Side-chain preferences of a nanobody against a GYD domain protein

The surface covered by the nanobody ran from the edge of a set of strands to the helices on either side, mixing exposed hydrophobic side chains and prolines with charged groups. It belonged to a GYD domain-containing protein from Nitrobacteraceae. All structures and binding effects described here were computed, and none was measured.

Target sequence: MHFCLTGQYTPRALNAILENPKTDRQEAARKLIEAAGGKLISMFSVAADGPGVLVIFDVPDPGAAPAISGLTVTAGTLQNVKLTRLFTQDEIKQVRQNAAKLRSSYTPPGS

Starting nanobody sequence: QVQLQESGGGLVQAGGSLRLSCAASGRTDSLYIMGWFRQAPGTEREFVAAIELAYGLSYYADSVKGRFTISIDKAKNTVYLQMNSLKPEDTAVYYCAAMRDGDYSYGYDYWGQGTQVTVSS

Structure prediction before any mutation:
């Protein structure tokens, strides 16, 4: 199951990064995601509403995704965290096929 | 709020099949994901399979792909785990679990009491 996690570093986390600016935040994210049985797909730093991250990952257990995002908040690493469910192209095809099976049971506006 | 009741466990020979059921009762309209976990003695609980209720998408641990199938009967609020080609290493207590929809969920909120599956060689 694929997810995108976005968040902003807290002031505490930014101060810690400035004390050790060579810290490998991608390796830290990979270790956490792998401990949950998942795989890190991509990680980017973002400069939107302050320094933050965008992390794309997959997990076999969908319950691991909110645990990962929640841990980043309770550990004081990220704030304003958003967890977005991503569909692969194979998954979205299956969703479309399921929706197509429901068409006869749906009356759209203007029919 | 939500109660989960597993059934269908038992003893089976290697290569055999079992079908587990998990009936959900109470306030089931907020459930987003239902799934199965298992725990063998002396091990940590491990993920087996899950189904995303809104989209009907299913997910499997690598160790069970191609052998196990998760499904739902929404009319009965019941999730099934069809377990085929069973191996002795599938021996465990199987737990049903459910997760609510919400941005602040930290994982599975509801758990069943478990059903024993024993696969003899």
């Amino acid at each position: 199951m694929h997810f995108c996690l976005t968040g902003q570093y807290t002031p505490r986390a930014l101060n810690a990064i400035l004390e050790n600016p060579k810290t490998d935040r991608q390796e830290a994210a990979r270790k956490l995601i792998e401990a949950a049985g998942g795989k890190l797909i991509s990680m980017f730093s973002v400069a939107a509403d302050g320094p933050g991250v965008l992390v794309i990952f997959d997990v076999p257990d969908p319950g691991a995704a909110p645990a990962i995002s929640g841990l980043t908040v309770t550990a004081g690493t990220l704030q304003n965290v958003k967890l977005t469910r991503l569909f692969t192209q194979d998954e979205i095809k299956q969703v479309r096929q399921n929706a197509a099976k429901l068409r006869s049971s749906y009356t759209p506006p203007g029919s | 709020q939500v109660q989960l009741q597993e059934s269908g466990g038992g003893l089976v020979q290697a290569g055999g099949s079992l079908r587990l059921s998990c009936a959900a009762s109470g306030r089931t309209d907020s459930l987003y994901i239902m799934g199965w976990f298992r725990q063998a003695p002396g091990t940590e609980r491990e993920f087996v399979a899950a189904i995303e209720l809104a989209y009907g998408l299913s997910y499997y641990a690598d160790s069970v792909k191609g052998r196990f199938t998760i499904s739902i009967d929404k009319a009965k609020n019941t999730v099934y785990l069809q377990m085929n080609s069973l191996k002795p290493e599938d021996t465990a207590v199987y737990y049903c679990a459910a997760m609510r929809d919400g941005d602040y969920s930290y994982g599975y909120d509801y758990w069943g009491q478990g059903t024993q599956v024993t696969v003899s060689s």

Residues are numbered sequentially along each chain, without an antibody numbering scheme. In the starting model, the binder's CDR2 lay against target M1, R85 and F87 and the helix bearing E91, Q94, V95 and N98. Framework residues and CDR1 met the target around P60, D61 and P62, while CDR3 followed the helix from G63 to G70. Each trial mutated the working design, meaning the best binder found up to that point.

In the first trial, E52D+L57T left the binder a weaker one by prediction. In CDR2, E52 had formed a salt bridge with target R85 and rested on M1, while L57 had packed against F87, E91, Q94 and V95. The variant could not be placed confidently on the target. Aspartate keeps the charge with less reach, and threonine is smaller and more polar than leucine, so either could have been responsible.

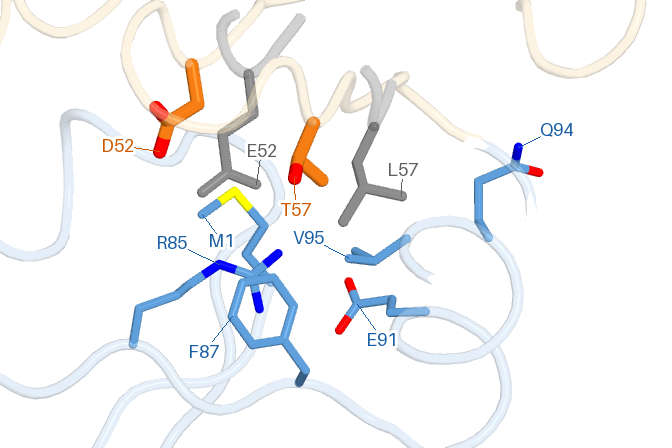
E52D+L57T near target M1, R85, F87 and V95, with old side chains in gray, new ones in orange and target residues in blue. Dashes in these pictures mark polar contacts in a single prediction; the text goes by what most predictions agree on, which may be fewer bonds.

When introduced into the starting binder, Y32N+Y108V impaired predicted binding. Y32 in CDR1 had only grazed target M1 and R85, but Y108 in CDR3 had hydrogen-bonded to D61 and packed on D61 and G63. No reliable complex emerged. Valine cannot supply that hydrogen bond, which made it the likelier cause, although the mutations were not separated.

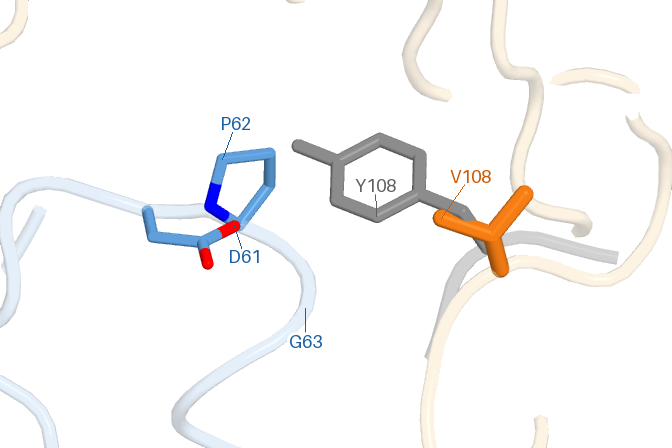
Y108V beside target D61, P62 and G63.

With Y106W+Y108H, the binder appeared in the model to bind less tightly. Y106 in CDR3 had lain on target G70, where the lack of a side chain lets a ring approach the helix. The variant's position was uncertain, so it was unclear whether tryptophan was too bulky there or histidine too short to reach D61.

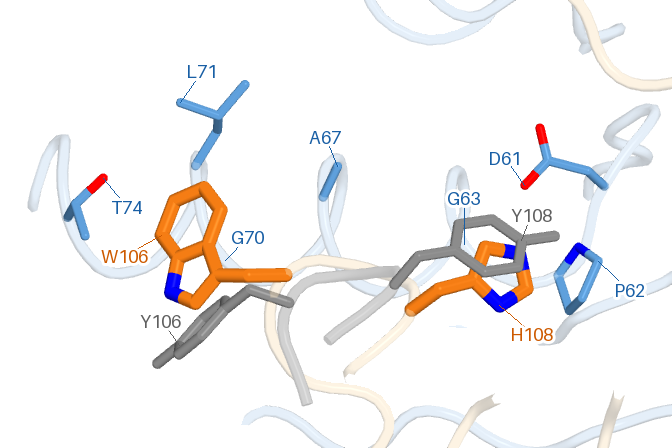
Y106W+Y108H along target D61, G63, A67 and G70.

Set against the working design, E52A+G107A was predicted to underperform it. Alanine at 52 removed the charge that had paired with target R85, while alanine at 107 added a methyl group where CDR3 had brushed G63 and P66. Loss of the salt bridge was a plausible explanation, but no dependable binding geometry was available to support it.

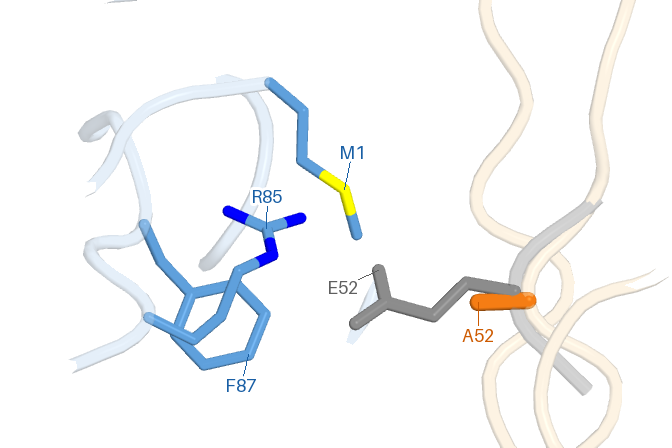
E52A near target M1, R85 and F87, with the variant laid onto the earlier design's pose.

The next trial combined L57T+G107N, and predicted affinity was lowered. Again the model did not settle on a complex. Threonine may have covered target F87 and V95 poorly, and asparagine may have crowded the approach to G63 and P66. Each position had now changed in two losing pairs without being tested alone.

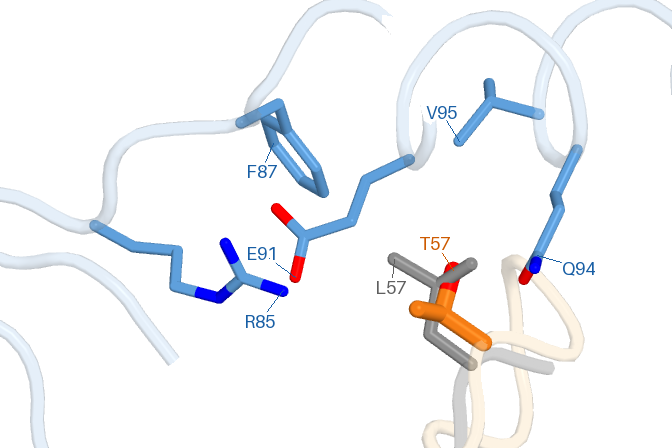
L57T facing target F87, E91, Q94 and V95.

Y106P+Y108N gave a binder predicted to be weaker. Both CDR3 rings, which had covered target G70 and the D61–G63 turn, were removed, and the variant could not be docked with confidence. Proline restricts the backbone, and asparagine, though able to form hydrogen bonds, has much less reach than tyrosine.

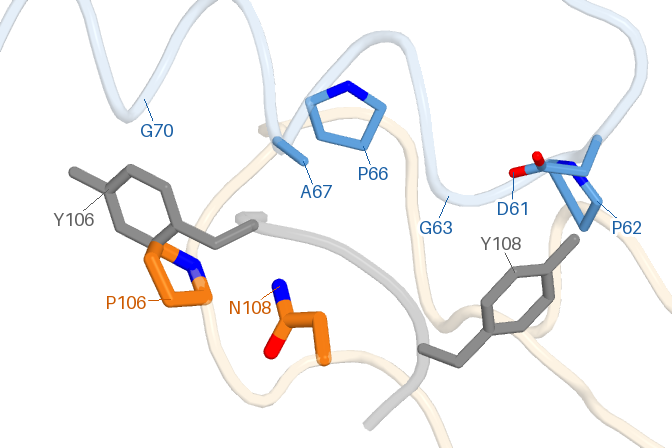
Y106P+Y108N near target D61, G63, P66 and G70.

Introducing Y55V+Y106I impaired binding in the calculation. Y55 in CDR2 had packed on target F87 and V95, with a backbone hydrogen bond to N98, and Y106 had covered G70. The new arrangement was unresolved. Both replacements were hydrophobic, suggesting that at least one site needed something more, perhaps the length or flat face of a ring.

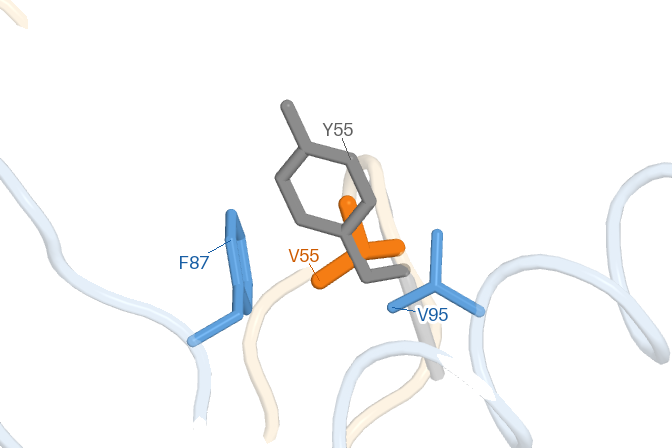
Y55V beside target F87 and V95.

With G56D+Y59R, the binder was predicted to bind more tightly, and this variant became the working design. In CDR2, Y59 had hydrogen-bonded to target R85 and E91. R59 gave up those bonds, kept the packing on M1 and bonded instead to the backbone of P60, a reasonable partner for a long, flexible hydrogen-bond donor. D56 made only glancing contact with Q94 and N98, much as glycine had with N98. The clearer change was thus at 59, though the gain belonged to the pair.

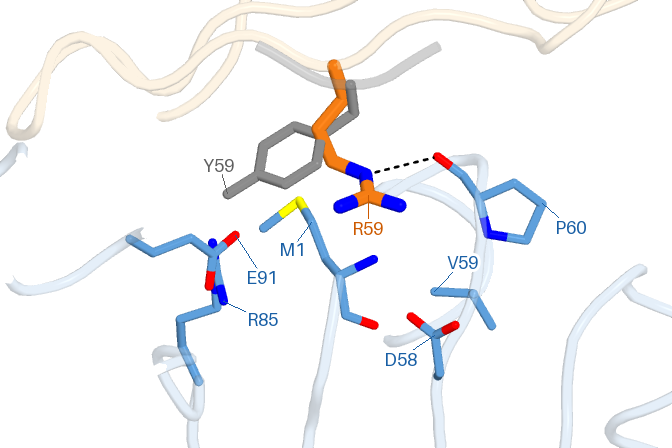
Y59R among target M1, P60, R85 and E91.

Compared with this new working design, D56P was predicted to match it approximately, and D56 was retained. Proline lightly touched target N98 and lost the faint contact with Q94. Its tolerance suggested that a negative charge at 56 was not essential.

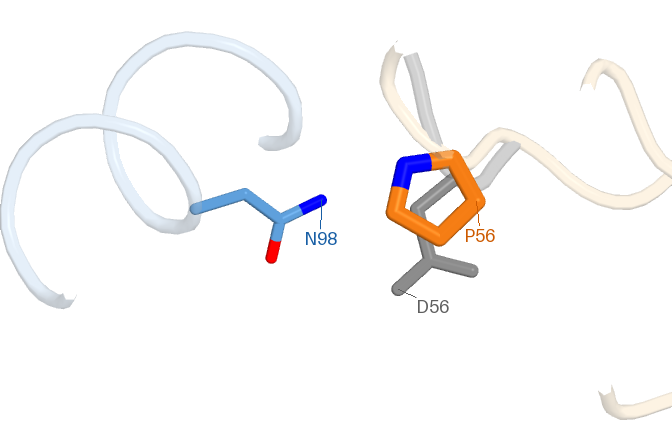
D56P next to target N98.

Y108W was tried next, and predicted affinity was raised. Tryptophan kept the hydrogen bond to target D61 and the packing on G63, and extended onto P62, which binder M99 now also contacted. An indole can donate a hydrogen bond while offering a broader face to a proline ring, which probably accounted for the gain. W108 was carried forward.

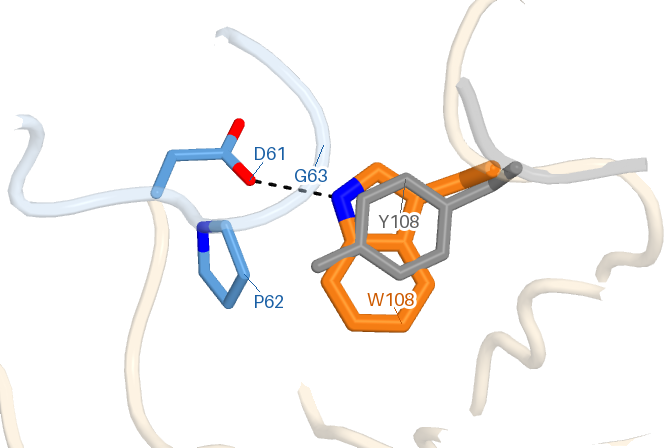
Y108W over target D61, P62 and G63.

G107S+W108F left a binder predicted to be far weaker. Phenylalanine still packed on target P62 but lost G63 and, having no donor group, the bond to D61. S107 only brushed P66. Elsewhere, binder D56 lost a backbone hydrogen bond to N98 and M99 lost contact with G63, and new packing of Y106 on F3 and P66 did not compensate. The result fitted a need for a donor at 108, although serine may also have disturbed the loop.

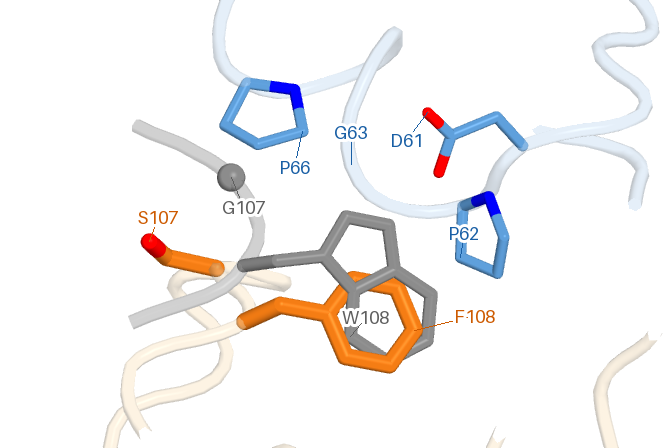
G107S+W108F near target D61, P62, G63 and P66.

When introduced into the working design, D56G+Y106F severely impaired predicted binding, and no trustworthy complex was obtained. D56 had bonded through its backbone to target N98, while Y106 had by then only skimmed P66 and A67. Glycine may have loosened CDR2, or the tyrosine hydroxyl may have mattered, but these modest contacts did not explain so large a loss.

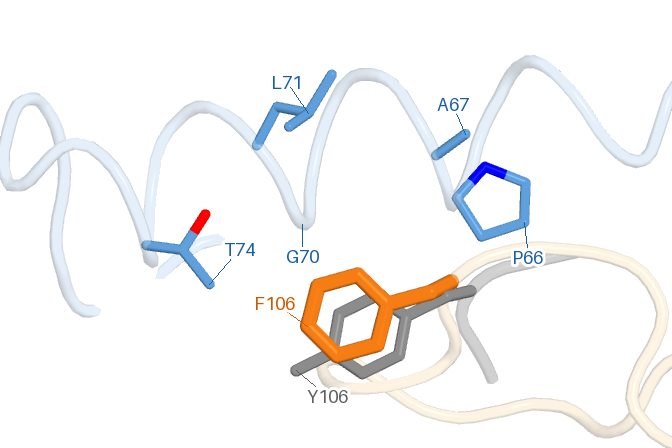
Y106F beside target P66, A67 and G70.

With L57V alone, the binder appeared in the model to bind far less tightly, and its placement became uncertain. Leucine had spanned target F87, E91, Q94 and V95. Valine is also hydrophobic but is shorter and branches next to the backbone, so reach and shape probably mattered here. The similarly shaped threonine had featured in both earlier losses involving this position.

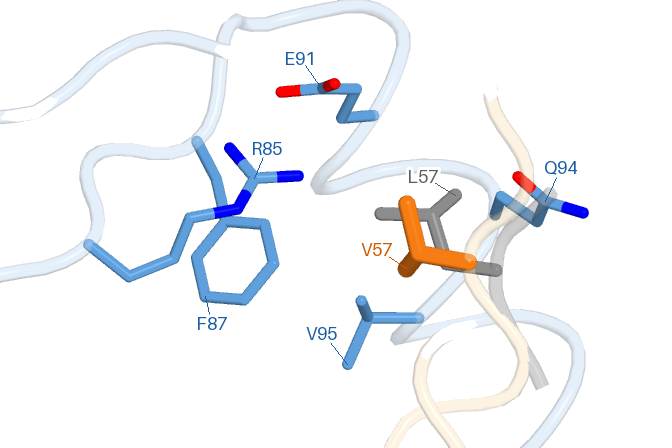
L57V facing target F87, E91, Q94 and V95.

Against the working design, M99L+G102L was predicted to perform better, and both CDR3 mutations were kept. G102 had made no stable contact, whereas L102 packed on target F3, P66 and L83, a hydrophobic patch between strands and helix. L99 touched P62, G63 and P66 only lightly, where methionine had packed on the first two. Covering the patch was the likelier source of the gain, although neither mutation was tested alone.

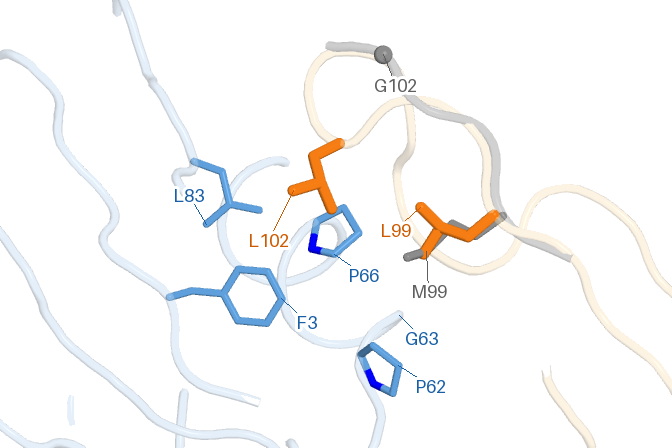
M99L+G102L against target F3, P62, G63, P66 and L83.

The following trial made the CDR1 mutation I33A, and predicted affinity was raised. Alanine kept the contact with target P62 and relinquished M1. Binder D56 gained packing on N98 and L99 on P62, while framework F37 lost D61 and F47 lost P62. The contacts alone did not explain the improvement, but a smaller side chain may have let the surrounding loops settle more comfortably. A33 entered the working design.

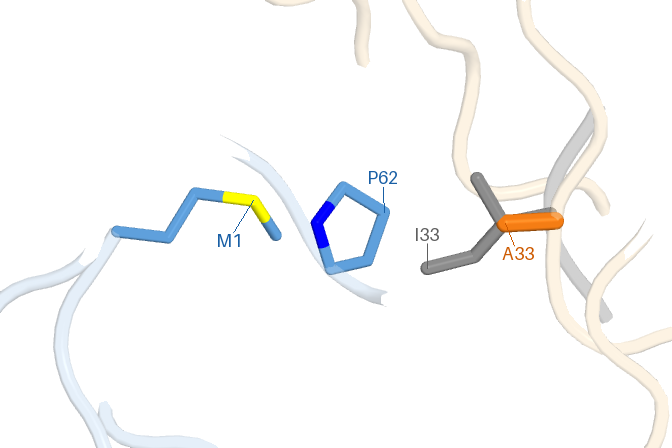
I33A near target M1 and P62.

A33Y left the binder weaker in the prediction. Tyrosine packed on both target M1 and P62, as isoleucine had. Binder E52 shifted its packing from M1 to F87, and L102 gained contact with P66. Since both larger residues fared worse than alanine, bulk at 33 seemed unfavorable even when it added contact.

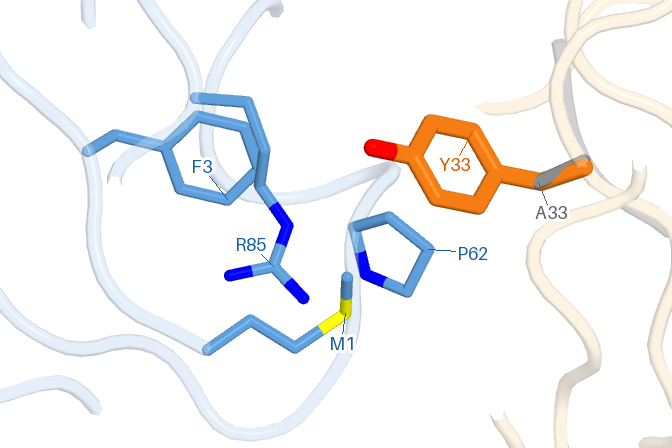
A33Y among target M1, F3, P62 and R85.

Introduced together, D56G+S105R impaired predicted binding and were not adopted. G56 kept the backbone hydrogen bond to target N98 but lost the packing against it. In CDR3, R105 merely grazed P66 and G70, where serine had grazed P66, and found no charged partner. Either mutation could have been costly, although glycine at 56 had now fared poorly twice where proline had been tolerated.

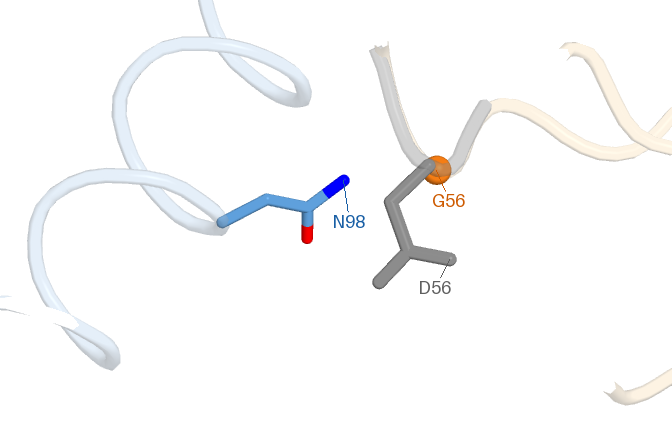
D56G next to target N98.

The best design overall carried I33A+G56D+Y59R+M99L+G102L+Y108W. It was predicted to bind far better than the starting nanobody, with a confidently modelled interface.

Final nanobody sequence: QVQLQESGGGLVQAGGSLRLSCAASGRTDSLYAMGWFRQAPGTEREFVAAIELAYDLSRYADSVKGRFTISIDKAKNTVYLQMNSLKPEDTAVYYCAALRDLDYSYGWDYWGQGTQVTVSS

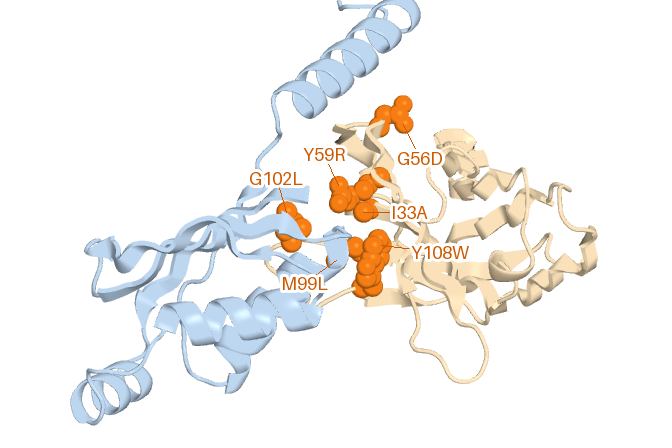
The final complex, with the target in pale blue, the binder in pale orange and side chains that differ from the start as orange spheres.

The predictions favored a binder that covered the target's hydrophobic patches with closely fitting side chains. The clearest preferences, each resting on single mutations, were leucine at 57 against target F87 and V95, tryptophan at 108 to bond with D61 and cover P62 and G63, and a small residue at 33 beside P62. Paired mutations supported leucines at 99 and 102, the latter on target F3 and L83, and arginine at 59 reaching the P60 backbone, with aspartate or proline acceptable at 56. The final model also retained the salt bridge from binder E52 to R85, the packing of Y55 on F87 and V95, and that of Y106 on G70, while binder D103 bonded to the L83 backbone.

The predictions argued against a short, branched residue at 57 and against bulk at 33. More tentatively, because the evidence came from pairs, they disfavored shortening E52, replacing Y55, Y106 or G107, restoring glycine at 56, and placing at 108 any side chain unable to reach D61 with a hydrogen bond.